The target is a probable CcdB protein from Betaproteobacteria, possibly the toxin of an addiction system.

Target sequence: MCTLSIPRPGEVVKAWMPETEEVCSPGRKFRPVFVVATDDRNGRTEVLCVYGTSQHIDRIGRGEFVVSCSDLPLEKPTKFSFRKMFWLPLDKTYFTDYEQQVSFGNLPVKYRRMLAFAAKEAGLG

Starting nanobody, numbered sequentially along the chain: QVQLQESGGGLVQAGGSLRLSCAASGTDLSLSLTGWYRQAPGKERELVASIFILNITKYADSVKGRFTISRDNAKNTVYLQMNSLKPEDTAVYYCAVQELEDILFGDDIYYWGQGTQVTVSS

The two are predicted to dock like this:
């Protein structure tokens, strides 16, 4: 049987990401998320995901960065926020639609400084 | 320039405790993966414990329950509290740091300290 591919740090994939940590179930949209880390937690592999949205991309707040759909095969420019990160179980419920994983690939190196600045703004330590 | 200074090593009796420190300059440890590695004579360097963003920690099986890694962001320093020490823990302990952006962009760039000797006698 097919097993799920483990996303790598720096990869943008799709997930049913919740809007808040208080939700104990998958979110309502299968959306782009930026992967920061993976770890074995709670007896399973979990993925630390940064929330992505195509809304309000002209307003870049603290800890946010925007990825152009010319740089990854996203449907729309997407804003990611380091201030909205959650651990998601690596399972079909969170990371597949019709049992298919979606990856947009690794963030291009041109985003290195923008990402480092956003991470610092968010106070990830 | 990233610089790491380890301290806190020494000679200790089995069952004793030591606290190692890794003070950093030129990089922000709160935005880095910091690991303690050890190397005994004739053996390969091995990861002992690491701490990443959001206090994500990992431990080698041989030290779980005995060692605790922590970070003081105000002092830009990572610590390794080593309790219940055994002769098998004898090694040179190294601090190593990998910056977040290097991790995310797939660069294998590590910064290493000079090491501090830990000797555990029977």
């Amino acid at each position: 049987m097919c097993t799920l591919s483990i996303p790598r740090p720096g990869e943008v994939v799709k997930a049913w990401m919740p809007e808040t940590e208080e939700v104990c179930s998958p979110g309502r949209k299968f959306r782009p998320v930026f992967v920061v880390a993976t770890d074995d937690r709670n007896g399973r592999t979990e993925v630390l995901c940064v929330y992505g949205t195509s809304q309000h991309i002209d307003r870049i707040g603290r800890g946010e960065f925007v990825v152009s759909c010319s740089d990854l095969p996203l449907e729309k420019p997407t804003k990611f926020s380091f201030r909205k990160m959650f651990w998601l179980p690596l399972d079909k419920t969170y990371f597949t639609d019709y049992e298919q994983q979606v990856s947009f690939g690794n963030l291009p190196v041109k985003y290195r400084r923008m990402l480092a600045f956003a991470a610092k703004e968010a106070g990830l330590g | 320039q990233v610089q790491l200074q380890e301290s806190g090593g020494g000679l200790v009796q089995a069952g004793g405790s030591l606290r190692l420190s890794c003070a950093a300059s030129g990089t922000d440890l709160s935005l880095s993966l910091t690991g303690w590695y050890r190397q005994a004579p004739g053996k390969e360097r091995e990861l002992v414990a690491s701490i990443f963003i959001l206090n994500i920690t990992k431990y080698a099986d041989s030290v779980k329950g005995r060692f605790t890694i922590s970070r003081d962001n105000a002092k830009n320093t990572v610590y390794l509290q080593m309790n219940s020490l055994k002769p098998e823990d004898t090694a040179v302990y190294y601090c190593a740091v990998q910056e977040l952006e290097d991790i995310l962009f797939g660069d294998d760039i590590y910064y290493w300290g000079q090491g501090t000797q830990v000797t555990v006698s029977s």

All structures and changes in binding described here come from computation, and none has been checked by experiment.

The first mutant changes binder leucine 100 to phenylalanine and aspartate 107 to asparagine, both in CDR3, and is predicted to be harmful. The ring packs against target Phe82 and Ala119, where leucine only grazed the surface. However, neutral asparagine gives up a salt bridge to target Arg112, and binder Leu104 loses some packing, which together may outweigh the gain.

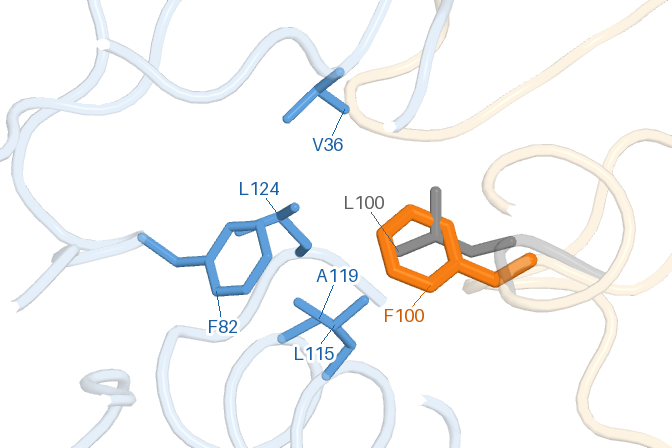
Leucine 100 to phenylalanine near target Phe82 and Ala119, with the old side chain gray, the new one orange and target residues blue. Only one of the repeated predictions is pictured each time, with dashes for its possible hydrogen bonds; some don't hold up in repeat predictions, and the text doesn't count them.

Changing isoleucine 56 to tyrosine in CDR2 and phenylalanine 105 to aspartate in CDR3 is predicted to be very harmful. No reliable pose emerges. Ile56 lay against target Trp87, and Phe105 against a largely nonpolar patch including target Leu107, Val109 and Leu115, where a charge would probably be costly to bury.

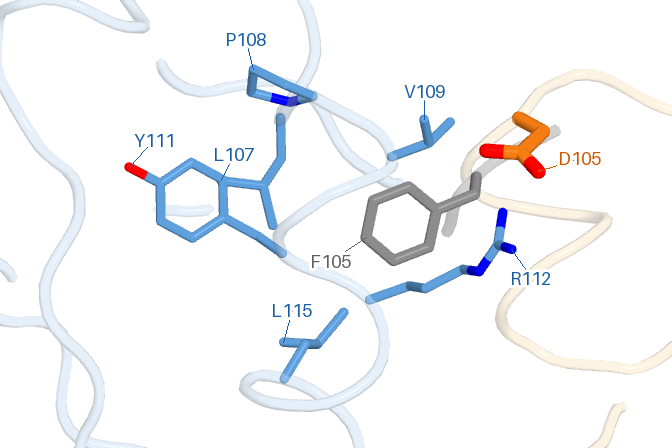
Phenylalanine 105 to aspartate, with target Leu107, Val109, Arg112 and Leu115.

Mutating glutamate 101 to valine in CDR3 is predicted to be helpful, and this mutant becomes the running best. Glutamate packed against target Arg112 without forming a salt bridge. Valine keeps that contact and adds target Ala116, suggesting that a compact nonpolar group suits this face of the helix.

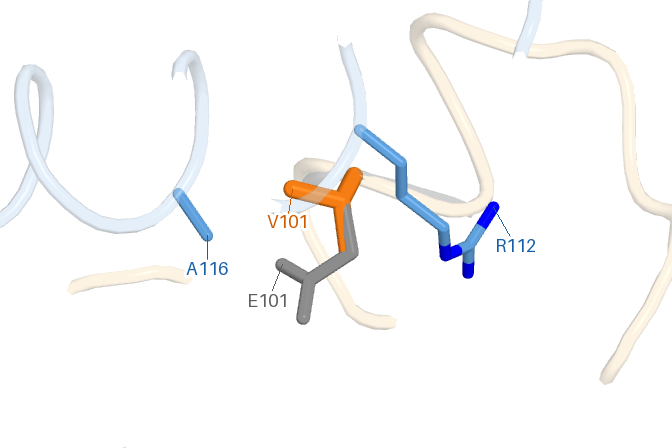
Glutamate 101 to valine, with target Arg112 and Ala116.

Leucine 54 to glycine in CDR2, combined with valine 101 to leucine, is predicted to be strongly harmful. Leu101 retains valine's partners and hydrogen-bonds to target Arg112 through the backbone. Gly54, however, loses both the packing against target Met85 and Leu124 and the backbone hydrogen bond to Leu124, making it the likelier cause.

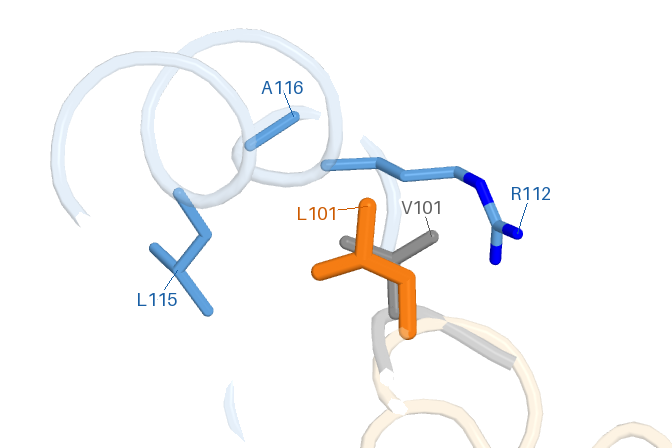
Valine 101 to leucine, with target Arg112, Leu115 and Ala116.

A mutant carrying isoleucine 56 to threonine and valine 101 to glutamine is predicted to be harmful. Threonine stays against target Trp87 and adds a hydrogen bond to it. Glutamine, like the original glutamate, misses target Ala116, and binder Leu104 and Phe105 shed some packing, so the cost may lie in CDR3.

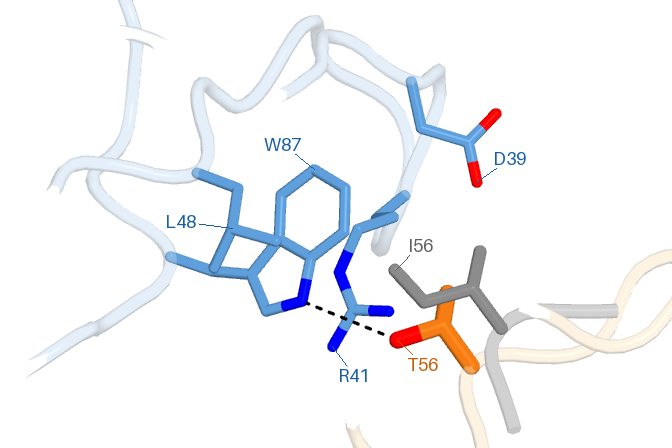
Isoleucine 56 to threonine, with target Asp39, Arg41, Leu48 and Trp87.

Harm is also the prediction for leucine 31 to methionine in CDR1 with isoleucine 56 to serine. Methionine trades target Lys120 for Gly123, while serine keeps target Trp87 and hydrogen-bonds to Asp39. Binder Leu54 and Asn73 lose their hydrogen bonds to the backbone of target Leu124 and Gly125, which may loosen the hold on the target's C-terminus.

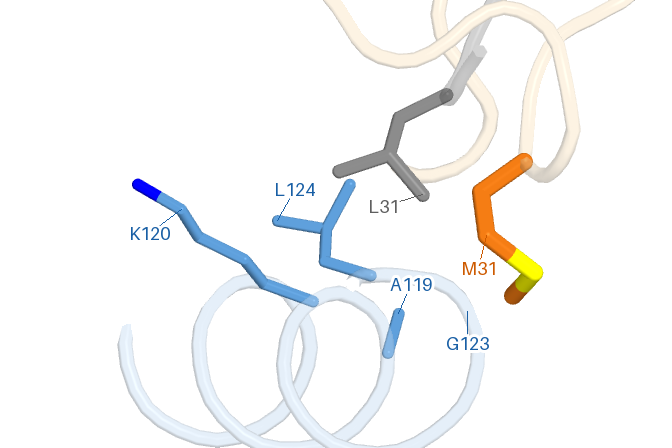
Leucine 31 to methionine, with target Ala119, Lys120, Gly123 and Leu124.

Leucine 54 to phenylalanine, paired with leucine 104 to glutamate in CDR3, is predicted to be severely harmful. The complex cannot be modelled with confidence. Leu104 sat against target Pro9, Gly10, Phe34 and Val36, a nonpolar site that probably disfavors a carboxylate. The ring at 54 might also crowd target Met85 and Leu124.

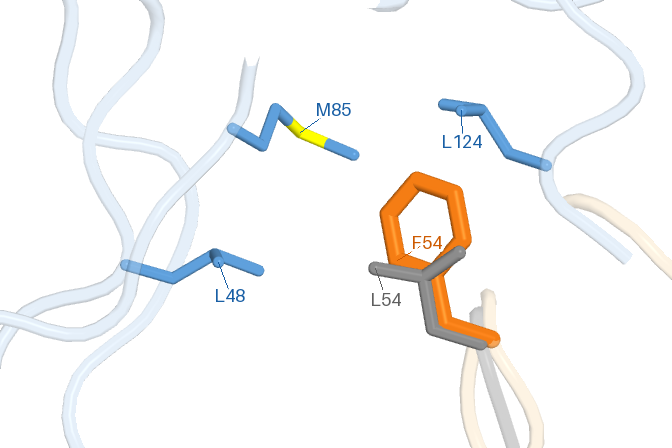
Leucine 54 to phenylalanine, with the mutant laid onto the earlier pose beside target Leu48, Met85 and Leu124.

Isoleucine 56 to tyrosine with phenylalanine 105 to leucine is predicted to be helpful, and both mutations enter the running best. Tyrosine packs against target Leu48 and Trp87 and hydrogen-bonds to the latter. Leucine covers less than phenylalanine but holds target Val109, Arg112 and Leu115. Neither mutation can be credited alone, although tyrosine's acceptance here points to aspartate 105 as the problem in its earlier pairing.

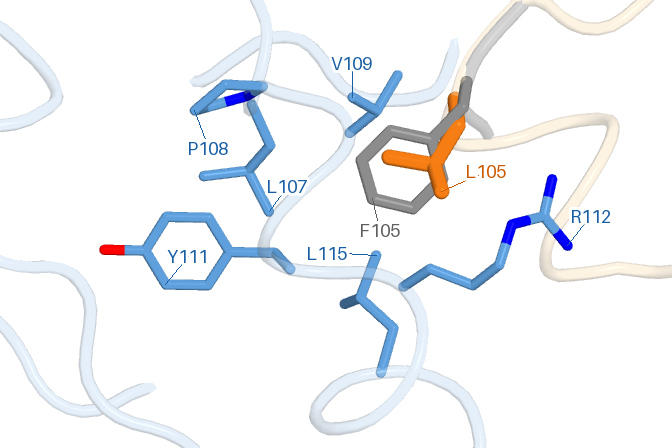
Phenylalanine 105 to leucine, with target Leu107, Val109, Arg112 and Leu115.

Changing leucine 31 to isoleucine and leucine 54 to isoleucine is predicted to be helpful, and the pair is carried forward. Ile31 keeps target Ala119 and Lys120, while Ile54 shifts its packing from target Leu124 to Leu48 and preserves the backbone hydrogen bond. Binder Asp28 gains a salt bridge to target Lys120 and binder Ile53 reaches Met85, though binder Tyr56 loses Leu48 and its hydrogen bond to Trp87. The benefit may come from this resettling of CDR1 and CDR2.

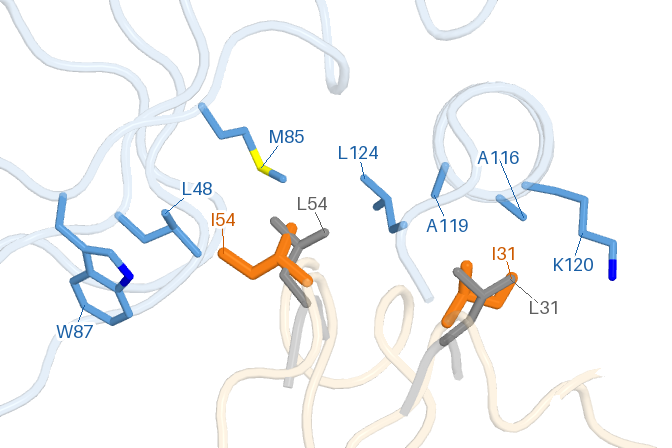
Leucine 31 to isoleucine and leucine 54 to isoleucine, with target Leu48, Ala119, Lys120 and Leu124.

Serine 30 to glycine in CDR1 with valine 101 to threonine is predicted to be harmless but to bring no clear gain, so the running best stands. Glycine forms a backbone hydrogen bond with target Gly125, which serine only brushed. Threonine, shaped much like valine, keeps target Leu115 and Ala116 and hydrogen-bonds to Arg112. The contacts do not explain why these additions make so little difference.

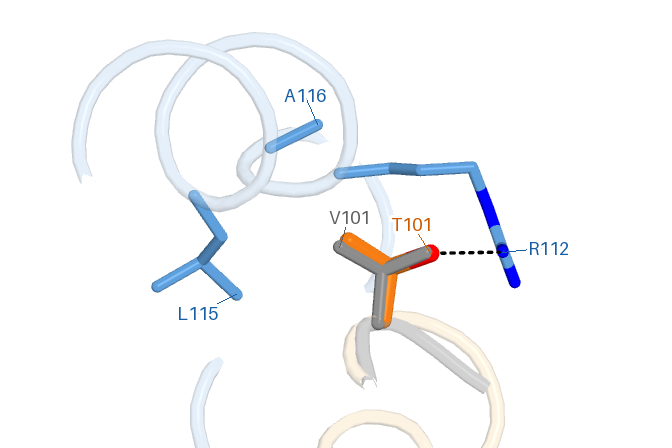
Valine 101 to threonine, with target Arg112, Leu115 and Ala116.

On its own, leucine 104 to glycine is predicted to be very harmful. A backbone hydrogen bond to target Pro9 replaces all of leucine's packing. Binder Val101 and Leu105 also lose target Leu115, and binder Asp107 loses its salt bridge, suggesting that Leu104 anchors the surrounding loop.

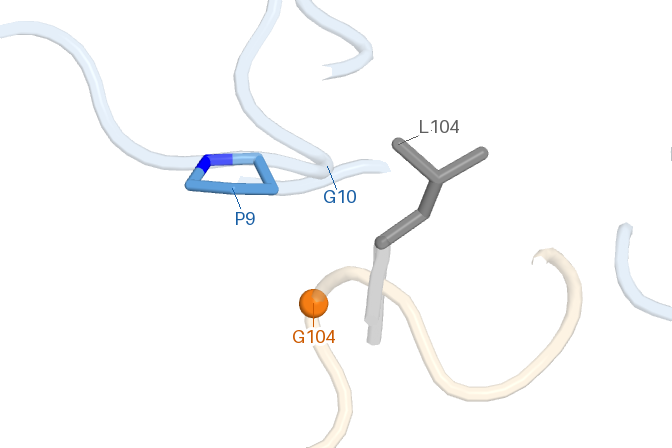
Leucine 104 to glycine, with the old binder laid onto the new pose beside target Pro9 and Gly10.

The combination of leucine 100 to glycine and leucine 104 to tryptophan is predicted to be highly harmful. It yields no trustworthy pose. Tryptophan may be too bulky for the site between target Pro9, Phe34 and Leu115. Leu100 made little contact, but glycine there could leave CDR3 too flexible.

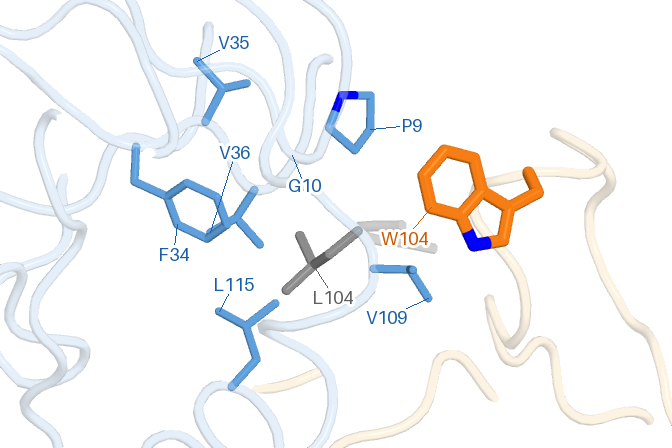
Leucine 104 to tryptophan, with the mutant laid onto the earlier pose beside target Pro9, Phe34, Val36 and Leu115.

Considerable harm is predicted for lysine 58 to asparagine in CDR2 with valine 101 to tyrosine. Lysine formed a salt bridge with target Asp39, which the shorter, neutral asparagine hardly reaches. Tyrosine packs against target Arg112 and Ala116, but neither it nor binder Leu105 retains target Leu115. Both the lost charge and the added bulk may contribute.

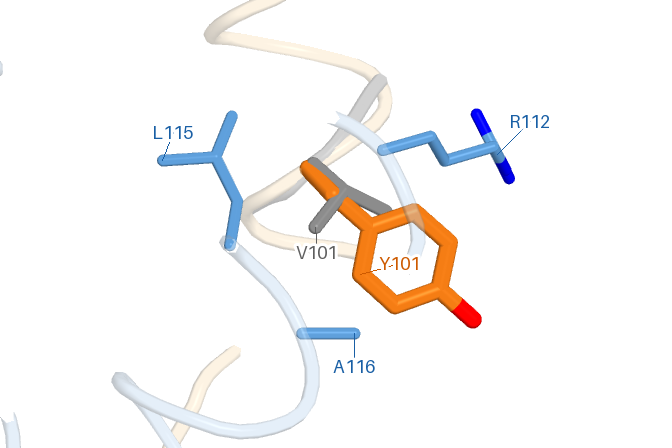
Valine 101 to tyrosine, with target Arg112, Leu115 and Ala116.

The single mutation leucine 104 to serine is predicted to be strongly harmful. The small polar side chain finds no lasting contact in place of leucine's packing, and the pose shifts. Even binder Ile54, in another loop, loses its hydrogen bond to target Leu124, consistent with Leu104 positioning the whole nanobody.

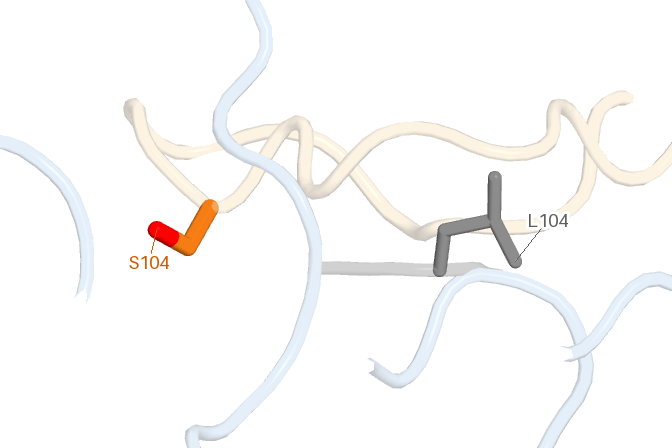
Leucine 104 to serine, with the old binder laid onto the new pose and no target residue near enough to draw.

Aspartate 28 to tryptophan in CDR1 with valine 101 to lysine is predicted to be very harmful. Tryptophan still touches target Lys120 but cannot form the salt bridge. Lysine loses target Leu115 and brings a positive charge close to Arg112. Both mutations probably worsen the electrostatic match with this helix.

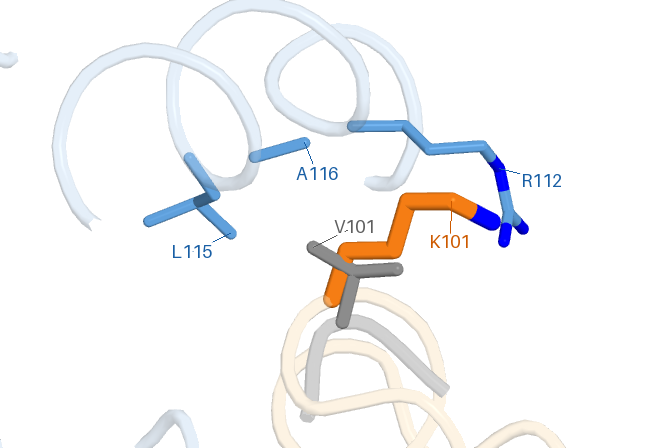
Valine 101 to lysine, with target Arg112, Leu115 and Ala116.

The best design overall carries leucine 31 to isoleucine, leucine 54 to isoleucine, isoleucine 56 to tyrosine, glutamate 101 to valine and phenylalanine 105 to leucine. It is predicted to bind far better than the starting nanobody, and its interface is modelled with confidence.

Final sequence: QVQLQESGGGLVQAGGSLRLSCAASGTDLSISLTGWYRQAPGKERELVASIFIINYTKYADSVKGRFTISRDNAKNTVYLQMNSLKPEDTAVYYCAVQELVDILLGDDIYYWGQGTQVTVSS

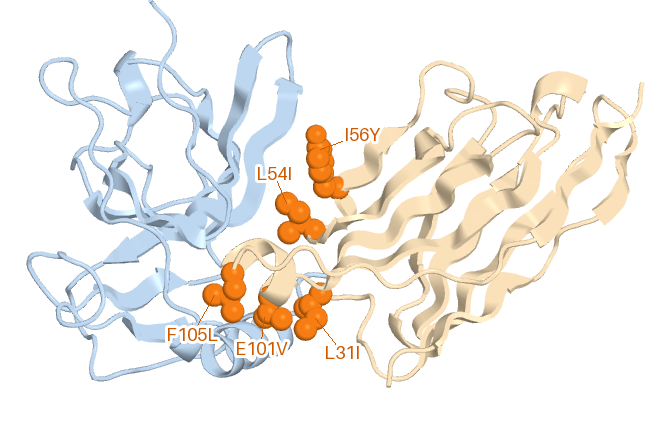
The final complex, with the target pale blue, the binder pale orange and side chains that differ from the start as orange spheres.

The predictions favor a binder anchored by medium-sized nonpolar side chains. The clearest case is leucine at 104, against target Pro9, Gly10, Phe34, Val36 and Leu115. Beside it, they favor leucine at 105 and a small branched residue, valine or threonine, at 101. Isoleucine suits 31, against target Ala119 and Lys120, and 54, against target Leu48, while tyrosine at 56 lies on target Trp87 and hydrogen-bonds to Asp39.

Around this core, the predictions favor complementary charges: binder Asp102 and Asp107 facing target Arg112, binder Asp28 facing Lys120, and binder Lys58 facing Asp39. Hydrogen bonds from binder Ile54, Arg71 and Asn73 hold the backbone of the target's C-terminus. They argue most directly against shrinking Leu104. Paired mutations also caution against acidic residues at 104 or 105, tryptophan at 104, long or bulky side chains at 101, glycine at 54, and giving up salt bridges.